# Mutating a nanobody against a Mesorhizobium DUF2934 protein

Our target is a DUF2934 domain-containing protein from an unclassified Mesorhizobium.

Here is its sequence: MSGSSRKYMSTDELERDAEFHRRAEAFAKEMVAKIWSRSGYESPKWIGKQNAARERARASEAEIASRADDCPRDQRWSFNNRAPRRQVAA

And here is our starting nanobody, numbered sequentially rather than by an antibody scheme: QVQLQESGGGLVQAGGSLRLSCAASERSGVILTVGWFRQAPGREREFLAQIYIYSGITYYAESVKDRTTISRDNAKNTVYLEMNNLNADDTGIYFCAASGSLGTGSPEDMDYWGQGTQVTVSS

Predicted complex (target, then binder):
């Protein structure tokens, strides 16, 4: 999902997208460990999938966090006025 | 820095219920999810429940889902854990944790931890 299309997704849709990609990240991590344990080979394919899934999940998480809402306080925590994007080395 | 403070622990009778509170305070940091974990002596920290604070979507550990409820009051920056039909196996330290990522309920995914509150179930 490209970054520009995330602006049109609901919070629920973004959460599902992030959740999907976090599961994909976890699966890829498991595959890296399995292949290493079996053969001593560190698979560039599965490391790449892990990193790509992580970045897609983070993009959706960042969009959720970036949404400011001037509406009622009961729908957002009072100190999350404009949450900064998470900064993580790729 | 986000600070989490648990309350509501203590001594509870078997068959009874508990309600724990996790109040968040601070001026910086990102929270998208809050979860509850517990740890019995000599055991690993166990996931209980998690809530996405903006959407309200909840997840529960299979072992406790039939008697556990996580809820939120975003106006108070507070998340609650209610658990019914307690037994001795529920004794332990209960931790509130929060994250700016939507992880899989693993302790490694949590960015902030409370100090924990002791719950002791007596017969």
């Amino acid at each position: 999902m490209s970054g520009s299309s995330r602006k049109y997704m609901s919070t629920d849709e973004l959460e599902r997208d992030a959740e999907f990609h976090r599961r994909a990240e976890a699966f890829a991590k498991e595959m890296v460990a399995k292949i290493w344990s079996r053969s001593g080979y560190e698979s560039p394919k599965w490391i790449g999938k892990q990193n790509a899934a992580r970045e897609r999940a983070r993009a959706s998480e960042a969009e959720i966090a970036s949404r400011a809402d001037d509406c009622p306080r009961d729908q957002r925590w009072s100190f999350n006025n404009r949450a900064p994007r998470r900064q993580v080395a790729a | 820095q986000v600070q989490l403070q648990e309350s509501g622990g203590g001594l509870v009778q078997a068959g009874g219920s508990l309600r724990l509170s996790c109040a968040a305070s601070e001026r910086s940091g990102v929270i998208l999810t809050v979860g509850w974990f517990r740890q019995a002596p000599g055991r690993e920290r166990e996931f209980l429940a998690q809530i996405y604070i903006y959407s309200g979507i909840t997840y529960y550990a299979e072992s406790v889902k039939d008697r556990t409820t996580i809820s939120r009051d975003n106006a108070k920056n507070t998340v609650y854990l209610e658990m019914n039909n307690l037994n001795a196996d529920d004794t332990g330290i209960y931790f509130c944790a929060a994250s700016g990522s939507l992880g899989t309920g693993s302790p490694e995914d949590m960015d902030y931890w409370g100090q924990g509150t002791q719950v002791t179930v007596s017969s």

Every structure and every verdict on binding comes from a computed prediction, and none from a measurement.

## 1. V30→L and G100→E

For the variant with V30→L and G100→E, binding is predicted to be worse than for the starting design, our reference. Originally, V30 in CDR1 just grazes target A65, and G100 in CDR3 grazes target E61. The mutant has no reliable pose to inspect. A glutamate near that acidic residue might be repelled, but we cannot separate this from the extra bulk of leucine. We keep neither mutation.

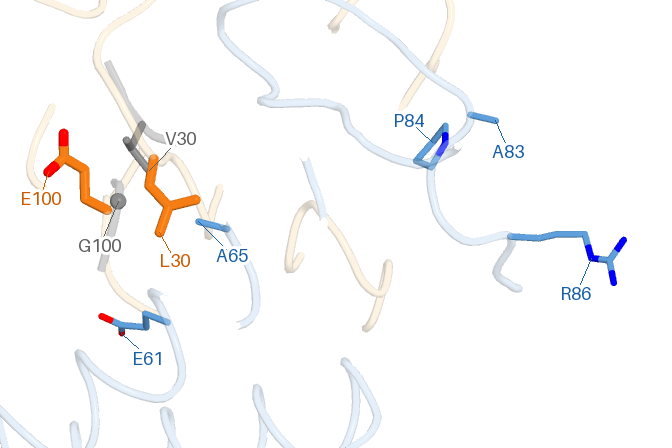
V30→L and G100→E with target E61 and A65, showing old side chains in gray, new ones in orange and target residues in blue. In every panel, a dashed line is a polar contact in that particular model; the text goes by what most predictions agree on, which may be fewer bonds.

## 2. Y52→M and S55→D

Next come Y52→M and S55→D, and predicted affinity goes down. In the reference, both CDR2 residues meet target E15: the tyrosine lies against it, and the serine hydrogen-bonds to it. The variant cannot be placed with confidence. Putting an acid beside another acid is a plausible cause, though losing the aromatic ring may matter too. The reference stands.

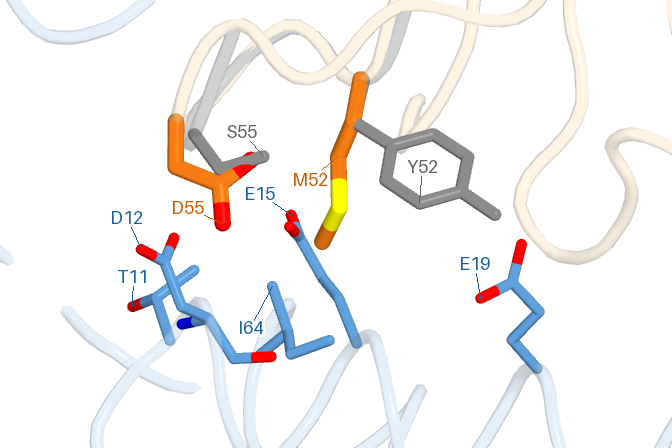
Y52→M and S55→D, laid onto the reference pose, with target D12, E15 and E19.

## 3. Y59→N

After Y59→N, modelled binding is tentatively unchanged. The CDR2 tyrosine hydrogen-bonds to target E19, which the shorter asparagine hardly reaches. Meanwhile, binder Y54 picks up a contact with target A68. So either the hydrogen bond is worth little or the new contact compensates. We stay with tyrosine.

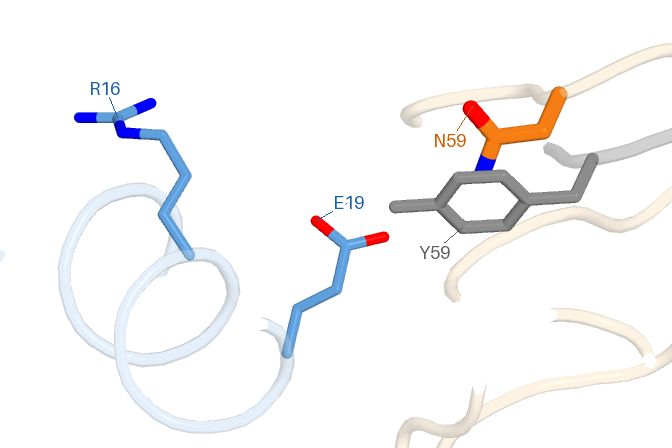
Y59→N with target R16 and E19.

## 4. I31→Y

My reading of the prediction is that I31→Y weakens binding. This CDR1 isoleucine rests against two target aromatics, W77 and F79, while its backbone hydrogen-bonds to target N80. With tyrosine, no convincing pose emerges. You might expect one ring to welcome another, but the larger, more polar side chain may simply not fit. We keep isoleucine.

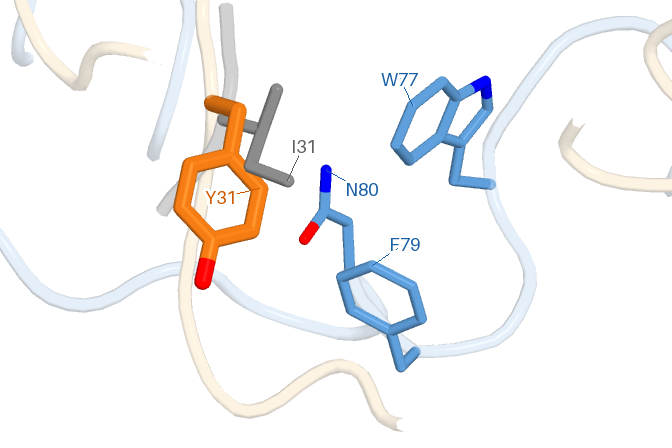
I31→Y, overlaid on the reference pose, with target W77, F79 and N80.

## 5. L32→A

Modelling L32→A suggests poorer binding to the target. The leucine, also in CDR1, lies against E61 and I64 on a target helix, and the alanine variant finds no dependable placement. A lone methyl group probably cannot cover the nonpolar surface that leucine buries. Leucine stays.

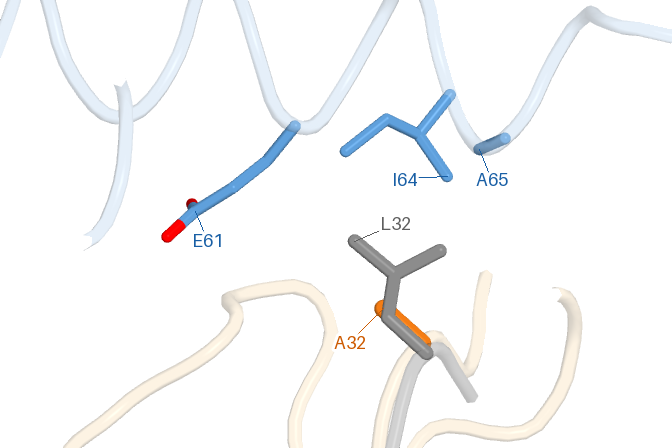
L32→A with target E61, I64 and A65.

## 6. Y54→R

With Y54→R in place, the nanobody is predicted to engage the target better than the reference does. The CDR2 tyrosine leans on target R76 and hydrogen-bonds to N80. Arginine instead hydrogen-bonds to the target backbone at I64 and R67, and forms a salt bridge with D69. The pose shifts, and binder framework residues N74 and N77 lose their packing against target W77.

Why might that trade pay? Arginine is long, positive and rich in hydrogen-bond donors, which should suit a patch of backbone carbonyls beside an acid. This design becomes the reference.

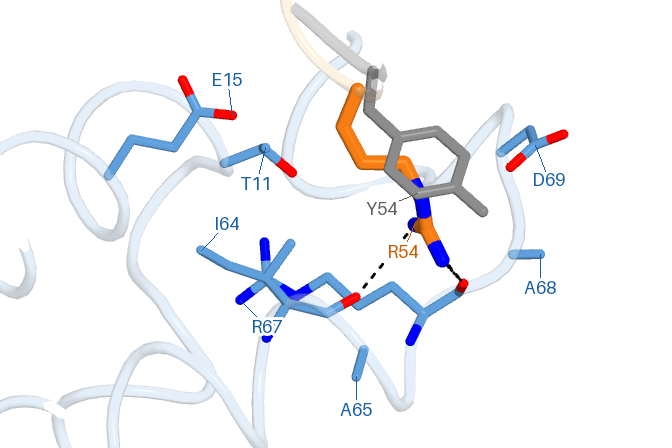
Y54→R, with the old binder laid onto the new pose, near target I64, R67 and D69.

## 7. S55→D

For the S55→D variant, this time a single mutation, the computed interface is far worse. Serine hydrogen-bonds to target E15, whereas aspartate leaves us without a trustworthy pose. The likely reason is that it removes a donor and sets one negative charge against another. It could therefore account for the loss in design 2, although Y52→M remains untested alone. We keep serine.

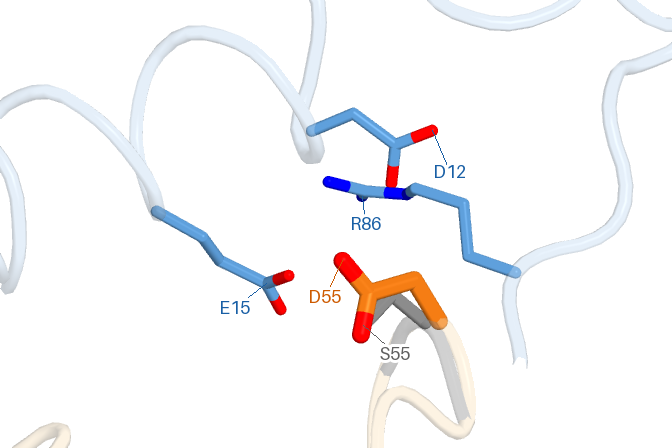
S55→D, placed on the reference pose, with target D12, E15 and R86.

## 8. S101→R and T104→L

Now take S101→R and T104→L in CDR3: predicted affinity goes up. Before, the serine only brushes target R22 and E61, and the threonine brushes target R22 and R23. Afterward, in a shifted pose, binder R101 lies against target R22, and binder L104 against both target arginines.

Notice that this brings two positive charges close together. Arginine also has a hydrocarbon stem and a flat head to pack against, so the added contact may outweigh the repulsion. We cannot credit either mutation alone, and both enter the new reference.

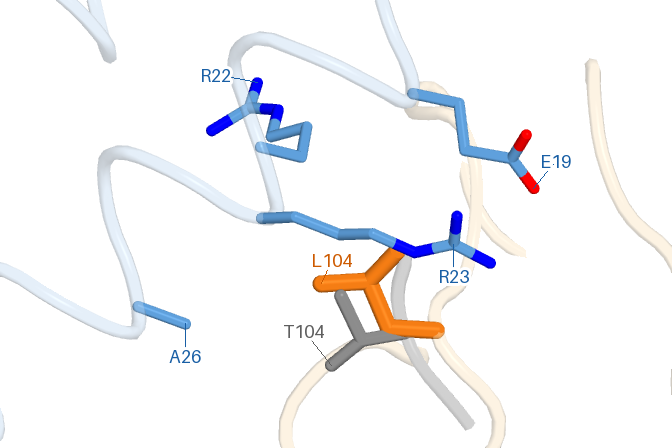
T104→L with target E19, R22, R23 and A26.

## 9. R101→F

After R101→F, binding is sharply reduced, at least in the prediction. Phenylalanine keeps the packing against target R22 and removes the like-charge pairing, which sounds attractive. Yet the nanobody adopts a different pose, and the local contacts do not explain the loss. We hold on to arginine.

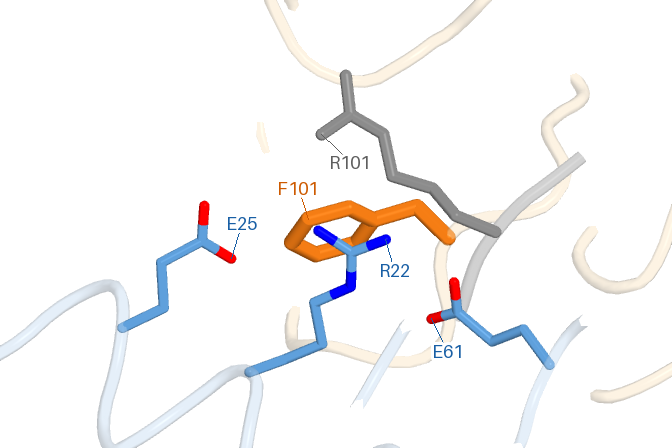
R101→F, with the old binder superimposed on the new pose, near target R22, E25 and E61.

## 10. Y59→H

From the model, my expectation is that Y59→H leaves binding about the same. In the current reference, tyrosine both hydrogen-bonds to target E19 and rests against it. Histidine keeps just the hydrogen bond, and the pose shifts. Since asparagine also makes little difference, this position seems tolerant. The reference does not change.

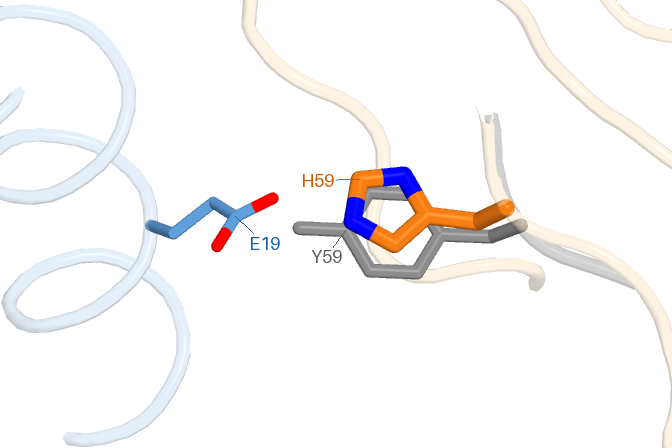
Y59→H with target E19.

## 11. G56→D and L102→P

The calculation for G56→D with L102→P suggests much poorer binding. G56 in CDR2 has only a glancing contact with target R85. L102 in CDR3 nestles against target E15, A18 and E61, and its backbone hydrogen-bonds to E61. The variant has no credible pose.

Proline restricts the backbone and lacks an amide hydrogen, so it could disrupt that arrangement. But replacing a flexible glycine with an acid could also hurt. We drop both mutations.

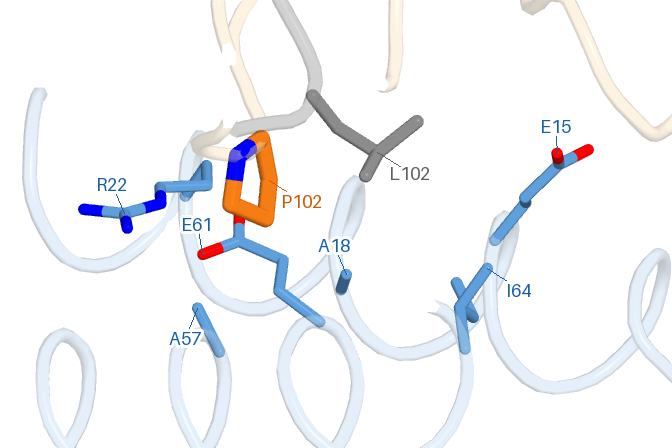
L102→P, laid onto the reference pose, with target E15, A18 and E61.

## 12. L102→V

With L102→V in place, the target is engaged better in the model than it is by the reference. Valine preserves the leucine's contacts, including the backbone hydrogen bond to target E61, and adds target E19. As the pose shifts, binder I57 settles against target D12 and R86, and binder L104 reaches target E19.

So a smaller side chain gives broader contact, perhaps because compact valine lets the neighboring loops sit closer. This is our new reference.

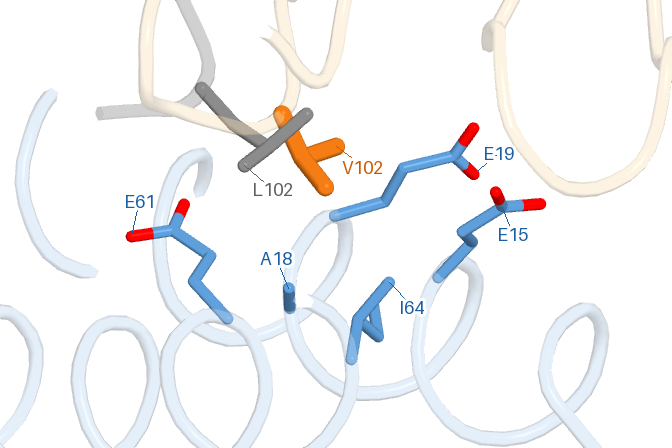
L102→V with target E15, A18, E19 and E61.

## 13. S28→V and R101→G

For the variant with S28→V and R101→G, predicted binding is far worse. Binder position 28 makes no lasting contact either way. At 101, glycine gives up the packing against target R22 and merely skims E61. The pose shifts: binder R54 loses its hydrogen bond to the target's I64 backbone, and binder I57 leaves target D12 and R86.

New contacts, from binder A24 and R27 to target F79 and from binder V30 to target A68, apparently do not compensate. I suspect the missing arginine, though this pair does not isolate it. We keep neither mutation.

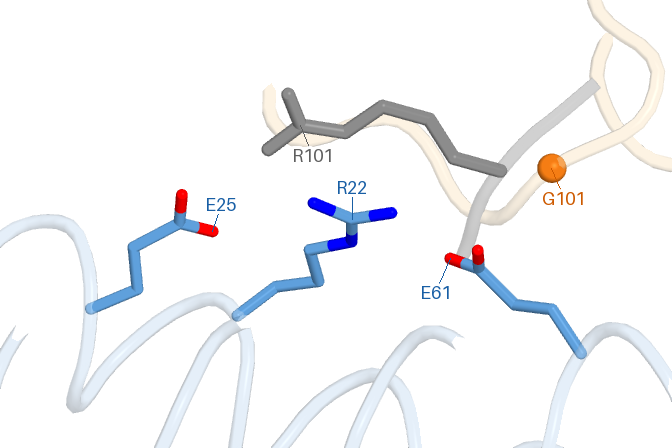
R101→G with target R22, E25 and E61.

## 14. R54→D

Reverse a charge with R54→D, and computed affinity goes down. By now the arginine hydrogen-bonds to the backbone of target I64 and rests against I64 and S78. Aspartate touches target I64 and R76 but cannot donate that bond.

In the shifted pose, binder A24 and I31 gain target F79, and binder N74 bonds to the target's Q75 backbone. However, binder I57 loses target R86, and binder V102 loses target E15. Arginine's advantage over both tyrosine and aspartate suggests that a long, positive donor suits this site, and we retain it.

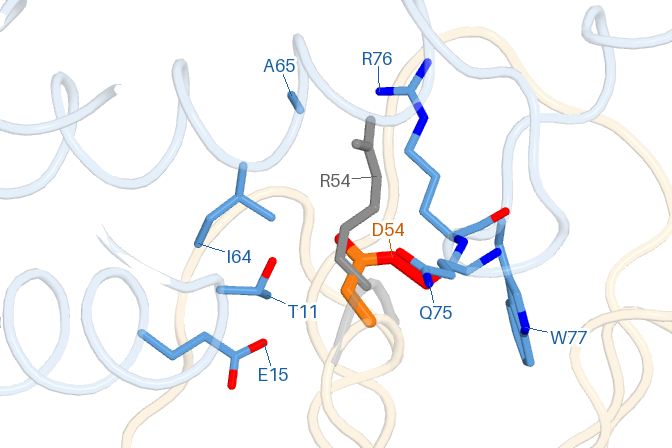
R54→D with target I64, A65, Q75 and R76.

## 15. G29→S

After G29→S, predicted binding appears unchanged. The CDR1 glycine has no stable contact, and serine only grazes target A65. With a shift in pose, binder R27 gains a salt bridge to target D69, and binder R54 a hydrogen bond to the target's A65 backbone. In exchange, binder V30 and V102 lose packing against target A65 and E61, respectively. These changes may cancel, and we keep glycine.

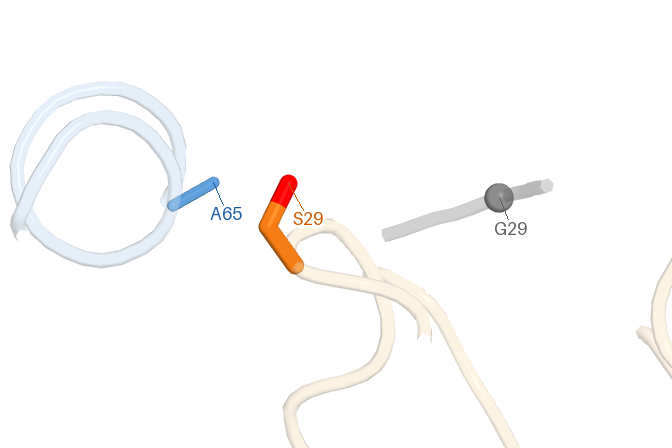
G29→S, with the old binder laid onto the new pose, beside target A65.

## 16. G100→R

My guess from the prediction is that G100→R leaves binding much as it is. Neither residue holds a contact with the target. The pose shifts, and binder R27 again pairs with target D69, while binder V30, Y52 and V102 lose packing against target A65, E19 and E61, respectively. An added charge without a partner seems to buy nothing, so the reference stands.

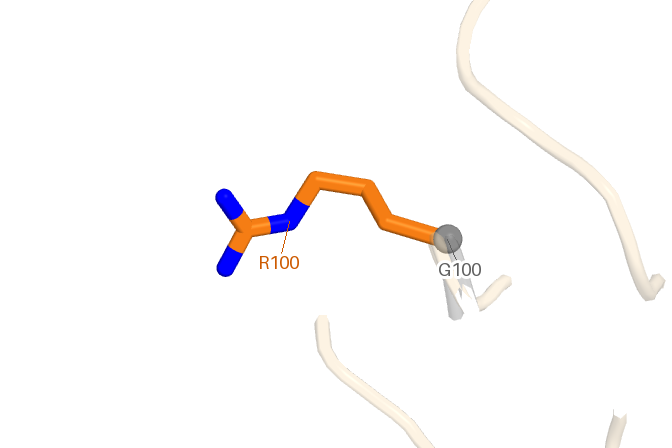
G100→R, with no target residue close enough to be drawn.

## 17. I53→F and G56→D

Modelling I53→F with G56→D suggests far poorer binding. In CDR2, I53 sits against target W77, while G56 now has no consistent contact. The variant cannot be positioned reliably. Phenylalanine may crowd the tryptophan, but G56→D is also present in design 11, another large loss. Since it never appears alone, we cannot assign the blame. Both mutations are dropped.

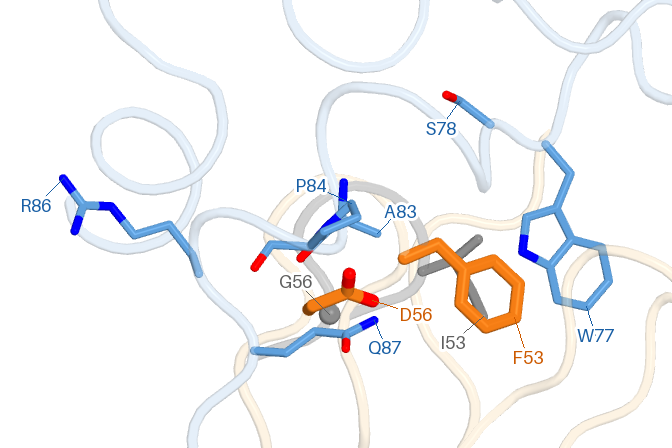
I53→F and G56→D, overlaid on the reference pose, with target W77, S78 and R86.

## What this target wants from a binder

The best design overall is design 12, carrying Y54→R, S101→R, L102→V and T104→L. It is predicted to bind far better than the start, with moderate confidence in the modelled interface.

Here is its sequence: QVQLQESGGGLVQAGGSLRLSCAASERSGVILTVGWFRQAPGREREFLAQIYIRSGITYYAESVKDRTTISRDNAKNTVYLEMNNLNADDTGIYFCAASGRVGLGSPEDMDYWGQGTQVTVSS

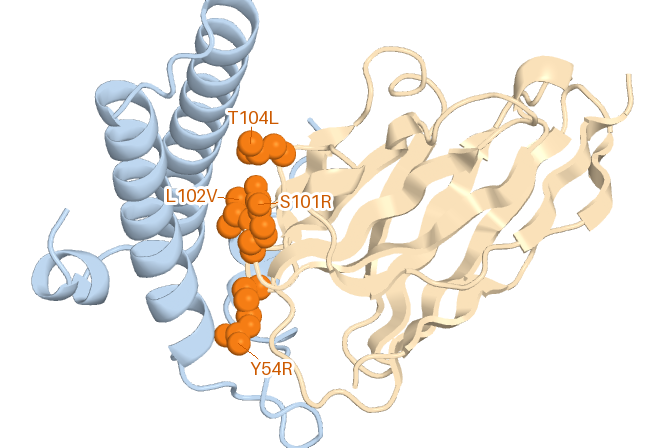
The whole final complex, with the target in pale blue, the binder in pale orange and side chains that differ from the start as orange spheres.

So what do the predictions favor? In CDR2, they favor hydrogen-bond donors: R54 for the target backbone at I64, and S55 for target E15, alongside Y52, which bonds to target E19. In CDR3, they favor arginine at 101 against target R22, despite the like charges, together with leucine at 104 across target E19, R22 and R23. Between these, they prefer a compact valine at 102, its backbone bonded to target E61.

Nonpolar packing supports the rest, with binder L32 against target E61 and I64, and binder A24, V34 and I53 around target W77. Binder positions 29, 59 and 100 tolerate the single mutations tried, without a predicted gain.

The predictions argue against acids at binder positions 54 and 55, tyrosine at 31, alanine at 32 and phenylalanine at 101. Glycine at 101, proline at 102, phenylalanine at 53 and aspartate at 56 are suspect too, though only from paired mutations. Overall, they favor a binder that offers donors to the target's acids and backbone, and well-fitted aliphatic side chains to its helices and W77.